# Editing an antibody against the Spo0A C-terminal domain

A histidine on a helix stands out at this site, its polar ring set among leucines, small polar side chains and scattered charges. The target is a Spo0A C-terminal domain-containing protein from Clostridia, and the binder is an antibody Fv. Every structure and binding outcome here is a computational prediction, not a measurement.

Target: MEIRTIERLIRSLGIGATYRGYRYLCYGINLCLSDEEYLLSISKLLYPTIAKEYNTTLSSVERDIRTVVQVCWDKGNKSLLQDIALHPLQNKPTASEFLDIVVAYIQHTSDINSTI

Starting design: VH: EVQLVESGGGLVQPGRSLRLSCAASGFSENTLSLHWVRQVPGKGLEWVSGIFVIIDSTGYVKSVKGRFTISRDNAKNSLYLQMNSLRAEDTALYYCVKSDPSSPYGGGQYSWGQGTLVTVSS VL: DIQMTQSPSTLSASVGDRVTITCRASQSIGIKLAWYQQKPGKAPKFLIYKASNLGRGTPSRFSGSGDGTEFSLTISSLQPDDFATYYCLEGFPTPYTFGQGTKVEIK

Folding the sequences together gives this model.
Amino acid sequence: MEIRTIERLIRSLGIGATYRGYRYLCYGINLCLSDEEYLLSISKLLYPTIAKEYNTTLSSVERDIRTVVQVCWDKGNKSLLQDIALHPLQNKPTASEFLDIVVAYIQHTSDINSTI
Amino acid sequence: EVQLVESGGGLVQPGRSLRLSCAASGFSENTLSLHWVRQVPGKGLEWVSGIFVIIDSTGYVKSVKGRFTISRDNAKNSLYLQMNSLRAEDTALYYCVKSDPSSPYGGGQYSWGQGTLVTVSS
Amino acid sequence: DIQMTQSPSTLSASVGDRVTITCRASQSIGIKLAWYQQKPGKAPKFLIYKASNLGRGTPSRFSGSGDGTEFSLTISSLQPDDFATYYCLEGFPTPYTFGQGTKVEIK
């Protein structure tokens, strides 16, 4: 998966590169696209892997991702997030729900897995 | 409000090429996707191809993959379908379809053109 | 690829009848289902998006429901203008798939 595609979607949701959580989120989405185990094991696999890559703590990764999800909901493009979700969003999604929405959208609206 | 007008259809021989165009009154920044859908006269509808604007990716039905290319030109408010190596089974009425919100508060909205007929025959 | 199955293929009803058309997806599509109406010689007319939301200009006698694999379109009181063929369309995943259509004929 090309990281620029992920970055374009995240920026369209209103999450800018000035947030530390931006890089964690984009890297994390790329991991989930390459191996679904990351999405199934966010606390035990995804966040520790991100923390190791960026030489930071699991709690910092968790907090910074939650922050950018809140930014999307409060100040970003909430209507786009709701449009790409499979189910109506009545409240701000959790970080895991947000990841699931974005990963599913990319997997099912592109040719990423269709030719290989 | 949004008007979609397809053009470029006609009668062509198998193996030849044709380029369809769709002129729109405007593509908005909130446009989610742009599509071509075809219908053999008297039969059902088939999605052919789409552009997913935000992730800038394209998709195709299996029967046209490698032969058809979808593209857009935002400056001209136009959607295109380049159809190469045409076959008899590509004969259909081709519709241009646009998906975007109809208002800042509303959900998705779909606009269809009236179609342009492509006939592939010896 | 998703397979979309509509039933019935053809339906005969009288003006005023309650009519229900169903659409089944071969795997879950969440609520990403649209309904279209098409009359002969015309482009399809958009009716319902995200399974249950009425499109602009869709009469209130139309309603949709469903989540996952089973979906329905209901016309609460059939009108002469509702004689048409109806299609469901899944919007997840690509390639997108239409149902085969349901022709509604007035008795």

HC and LC mark the binder's heavy and light chains, each numbered sequentially. Every variant is built on, and compared with, the working design, meaning the best so far.

## LC F92Y

Problem: LC F92, in CDR-L3, rests against target L86, A104 and H108. Is the tyrosine variant predicted to bind more tightly?

Solution: Yes, it is. The ring keeps those contacts and adds a hydrogen bond to target H108, so the hydroxyl probably supplies a polar partner at no cost in packing. LC F92Y joins the working design.

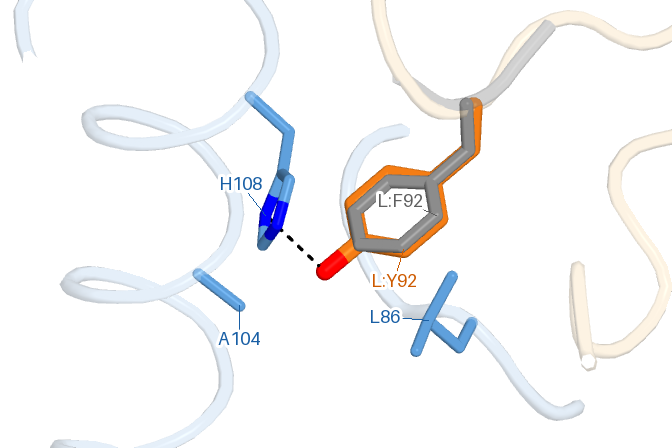
LC F92Y beside target L86, A104 and H108, with the old side chain gray, the new one orange and target residues blue. These views use one predicted model apiece and draw its polar contacts as dashes; some don't hold up in repeat predictions, and the text doesn't count them.

## LC T94V

Problem: LC T94, in CDR-L3, hydrogen-bonds to the backbone of target H108 through both its backbone and its side chain. Is binding lost with valine?

Solution: Yes, predicted binding declines. Valine keeps the backbone bond and touches target H108 and T109, while LC K32 reaches target I84. That packing apparently cannot replace the hydroxyl's bond, and threonine stays.

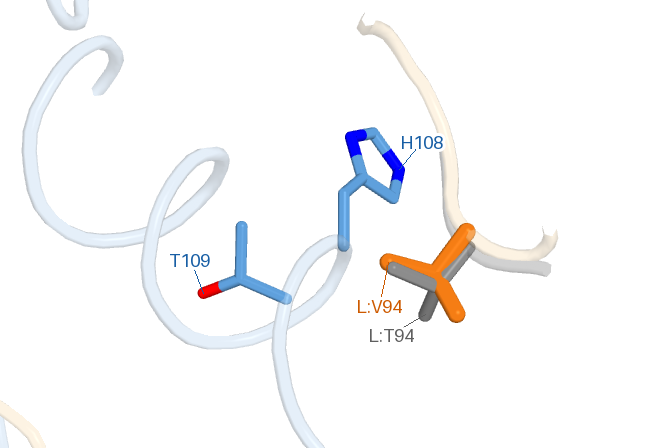
LC T94V with target H108 and T109.

## HC G108Q/LC I31A

Problem: HC G108, in CDR-H3, has no lasting target contact. LC I31, in CDR-L1, pairs backbones with target L86 and lies against L86, H87 and P88. What would you expect from glutamine and alanine, respectively?

Solution: Expect weaker binding, likely. No reliable pose emerges to show why, and neither edit can be blamed individually. Both are discarded.

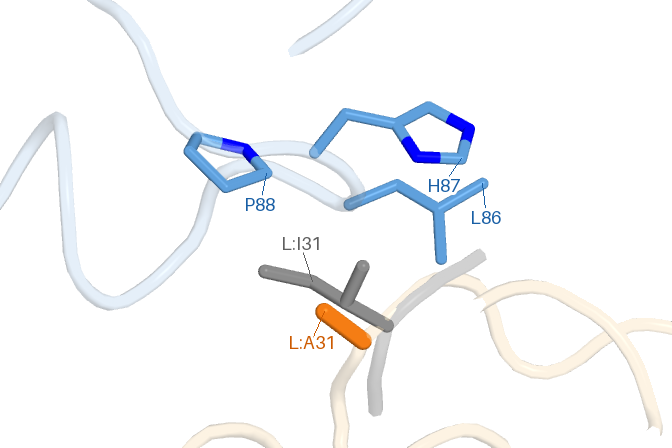
LC I31A with target L86, H87 and P88.

## HC I54F/P101V

Problem: HC I54, in CDR-H2, touches target L9 and L80, and its backbone bonds to target R8. HC P101, in CDR-H3, only grazes target D83. Does this variant bind more tightly?

Solution: Yes, much more tightly in the prediction. HC F54 covers target S12 and L80 and pairs backbones with L9. HC V101 meets target S79 and L80, and HC D56 gains contact with target R8. Burying target L80 between two hydrophobic side chains plausibly helps, though the edits' shares are unresolved. Both are carried forward.

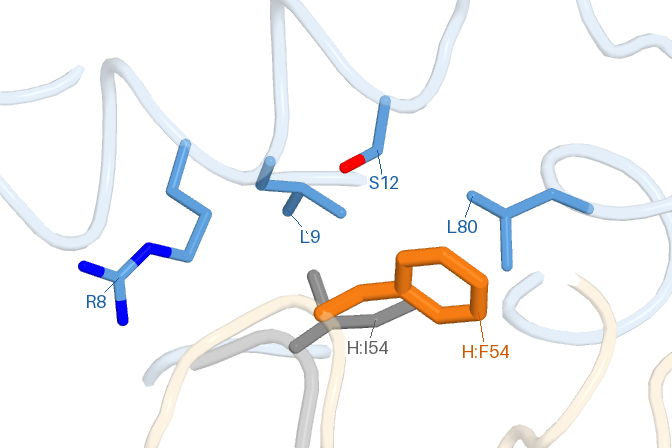
HC I54F with target R8, L9, S12 and L80.

## HC F54I

Problem: HC F54 now lies against target S12 and L80, with a backbone bond to L9. Is binding lost if isoleucine returns?

Solution: Yes, predicted binding falls sharply. Isoleucine touches target L9, S12 and L80, but its backbone bond moves to R8, and HC D56 loses its contact with that arginine. This single edit suggests that the broad ring fits the helical surface better than a branched chain. Phenylalanine stays.

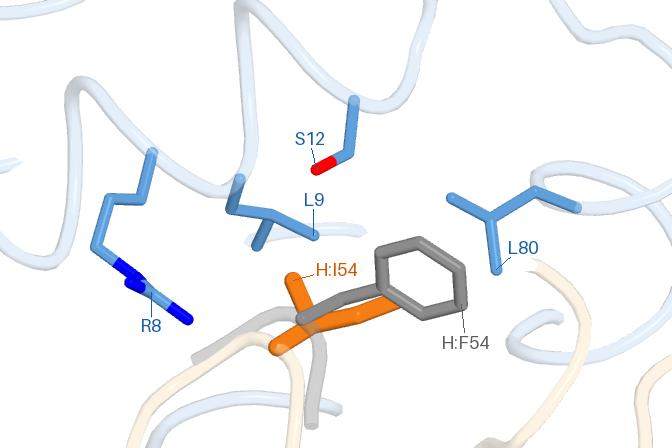
HC F54I with target R8, L9, S12 and L80.

## HC G108Q

Problem: HC G108 makes no consistent contact with the target. What would you expect from glutamine alone?

Solution: Expect much weaker binding, probably. The variant has no dependable pose. Glycine may permit a backbone bend or a tight fit that CDR-H3 needs, so it is retained.

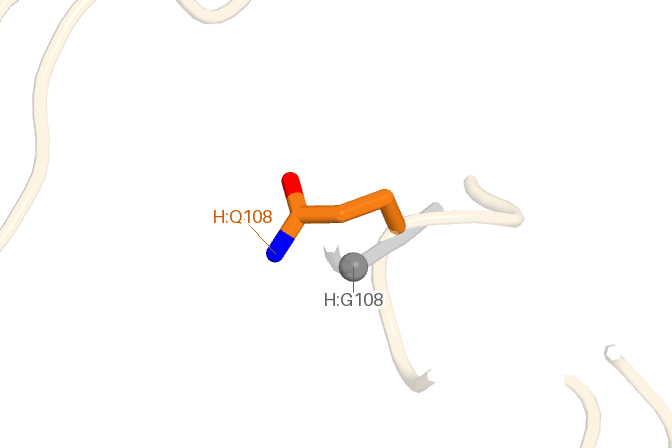
HC G108Q laid onto the earlier design's pose, with no target residue near enough to draw.

## HC V101G

Problem: HC V101 sits against target S79 and L80. Does the glycine variant bind more tightly?

Solution: No; predicted binding is far weaker, and no pose is trustworthy. Removing the side chain probably uncovers target L80 and loosens the loop. Valine remains.

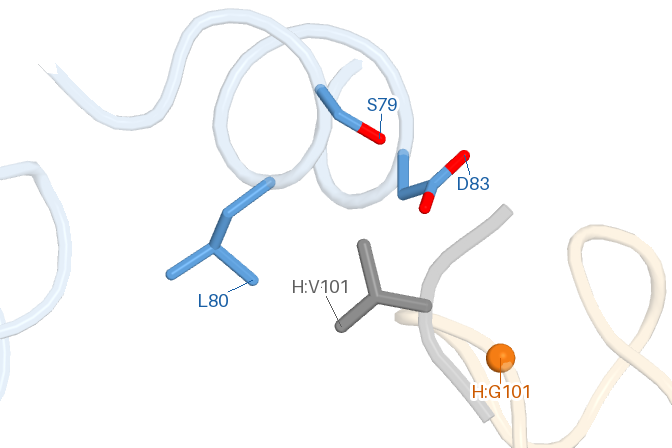
HC V101G with target S79, L80 and D83.

## HC F54I/LC I31A

Problem: HC F54 contacts target S12 and L80 and bonds to L9. LC I31 touches target P88 and pairs backbones with L86. Is binding lost when both shrink?

Solution: Yes, modelled binding declines. LC A31 keeps both interactions, while HC I54 again bonds to target R8 instead of L9. HC I55 reaches target I106, and HC S57 and LC K50 bond to the backbones of target T109 and Q82, respectively. These additions may cushion the ring's removal, but neither edit is kept.

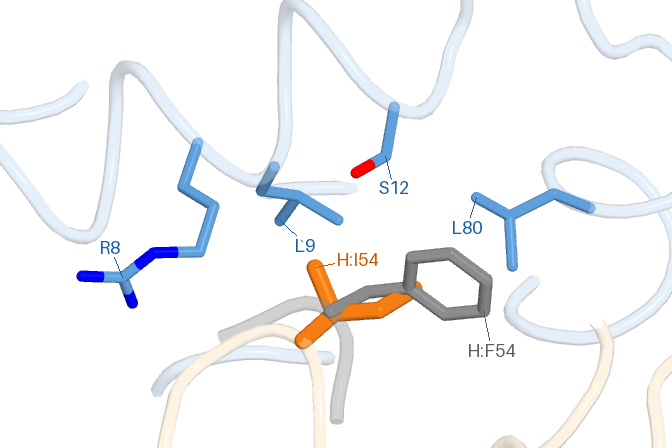
HC F54I with target R8, L9, S12 and L80.

## HC F54I/Y105D

Problem: HC F54 meets target L9, S12 and L80, whereas HC Y105, in CDR-H3, has no persistent target contact. What would you expect from isoleucine and aspartate, respectively?

Solution: Expect weaker binding, likely. The aspartate finds no steady partner, and HC I54 behaves as before. HC I55 trades target Y105 for I106, and HC S57 bonds to target T109. The missing ring at HC 54 is the likely cost, though the contacts do not clearly explain why the drop is milder than with that edit alone. The working design stands.

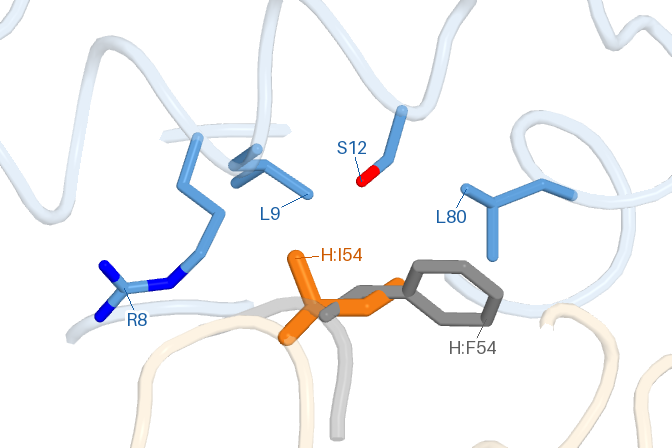
HC F54I with target R8, L9, S12 and L80.

## HC G108Q/LC G91Y

Problem: Neither HC G108 nor LC G91, in CDR-L3, regularly touches the target. Do larger side chains make the variant bind more tightly?

Solution: No; computed binding is much weaker. HC Q108 hydrogen-bonds to target D83, but LC Y91 finds no stable contact, the pose shifts, and HC F54 loses its bond to target L9. Added bulk may disturb how the loops sit. Both glycines stay.

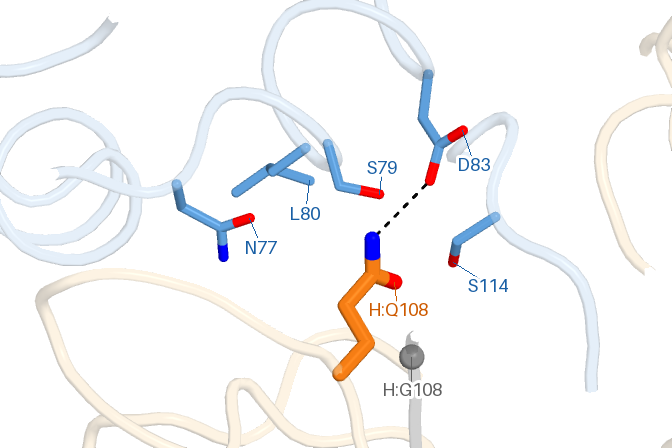
HC G108Q with target N77, S79, L80, D83 and S114, the old binder laid onto the new pose.

## LC I31F/P93K

Problem: LC I31 bonds to the backbone of target L86 and touches P88. LC P93, in CDR-L3, leans on target H108. Is binding lost with phenylalanine and lysine, respectively?

Solution: No, the prediction shows a gain. LC F31 keeps the bond and spreads over target L86, H87 and P88, while LC K93 still touches target H108. HC I55 gains target I106 and HC S57 bonds to target T109, although HC F54 loses its backbone bond. Broader packing may help, but neither edit earns sole credit. Both enter the working design.

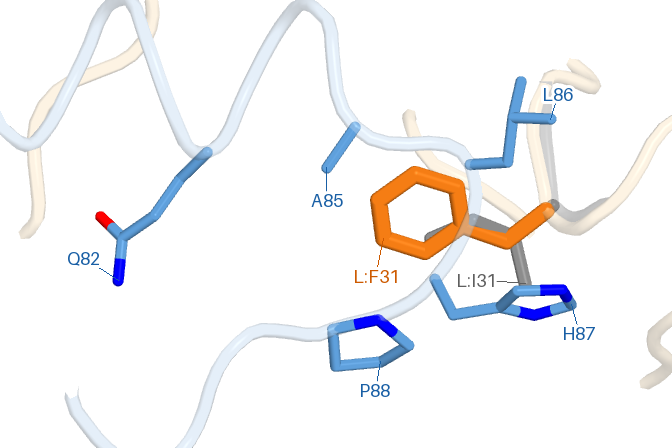
LC I31F with target Q82, A85, L86, H87 and P88.

## HC F54I/V101G

Problem: HC F54 covers target S12 and L80, and HC V101 covers target S79 and L80. What would you expect if both were made smaller?

Solution: Expect far weaker binding, probably. HC I54 contacts target R8, L9, S12 and L80, but HC G101 has no steady contact. LC K32 bonds to the backbone of target A85, while HC K65 loses its salt bridge to target D111. Poorer coverage around target L80 would fit the earlier single edits. Neither is adopted.

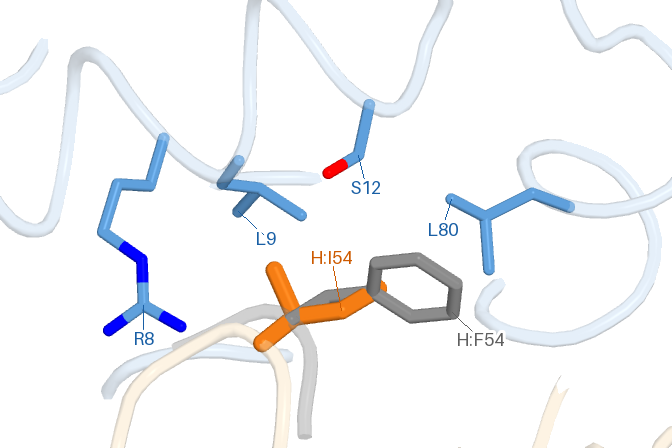
HC F54I with target R8, L9, S12 and L80.

## HC F52Y/V101I

Problem: HC F52, in CDR-H2, rests on target T109, and HC V101 on target S79 and L80. Do slightly larger side chains bind more tightly?

Solution: No; predicted binding is far weaker. Both residues keep the same partners, so the contacts offer no explanation. An unsatisfied hydroxyl or a crowding extra carbon is possible, but the effects cannot be separated. Both edits are dropped.

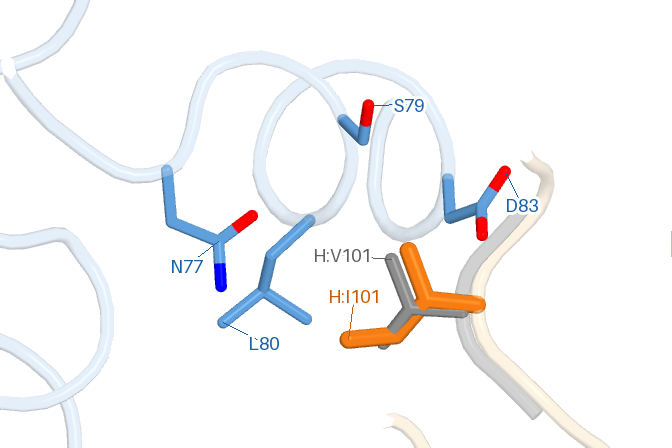
HC V101I with target N77, S79, L80 and D83.

## HC S103T/LC F31A

Problem: HC S103, in CDR-H3, just brushes target S79. LC F31 spans target L86, H87 and P88 and pairs backbones with L86. Is binding lost with threonine and alanine, respectively?

Solution: No, it is predicted to be roughly preserved. HC T103 still only skims target S79. LC A31 keeps the backbone bond and touches target H87, while LC K50 loses packing against target D83. The ring at LC 31 may therefore be dispensable, unless threonine compensates. The working design is unchanged.

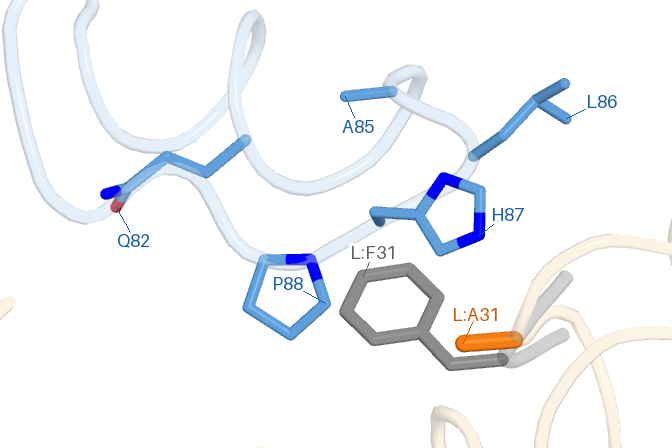
LC F31A with target Q82, A85, L86, H87 and P88.

## What this target wants

The best design carries HC I54F/P101V and LC I31F/F92Y/P93K. It has a confidently modelled interface and is predicted to bind far better than the start.

Final design: VH: EVQLVESGGGLVQPGRSLRLSCAASGFSENTLSLHWVRQVPGKGLEWVSGIFVFIDSTGYVKSVKGRFTISRDNAKNSLYLQMNSLRAEDTALYYCVKSDVSSPYGGGQYSWGQGTLVTVSS VL: DIQMTQSPSTLSASVGDRVTITCRASQSIGFKLAWYQQKPGKAPKFLIYKASNLGRGTPSRFSGSGDGTEFSLTISSLQPDDFATYYCLEGYKTPYTFGQGTKVEIK

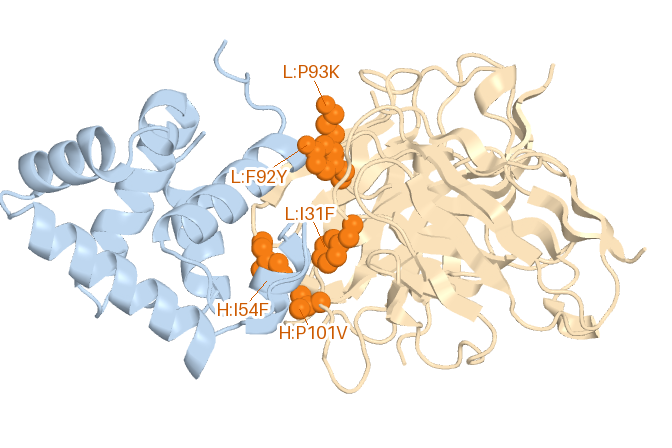
The whole final complex, target pale blue and binder pale orange, with side chains that differ from the start as orange spheres.

The predictions favor hydrophobic cover around target L80, with phenylalanine at HC 54 and valine at HC 101. Nearby, HC F52 and I55 pack against the helix bearing target T109. At target H108, they favor packing combined with hydrogen bonds, supplied by tyrosine at LC 92 and threonine at LC 94. LC 31 pairs backbones with target L86 and seems more tolerant of side-chain size.

Polar contacts complete the modelled interface, though no edit tests them directly: LC K32, LC K50 and HC S102 engage target D83, LC D67 bonds to target H87, and HC K65 pairs with target D111.

The predictions argue against isoleucine at HC 54, glycine at HC 101, valine at LC 94 and the combination HC F52Y/V101I. They also disfavor glutamine at HC 108, where glycine appears to matter without any steady hold on the target.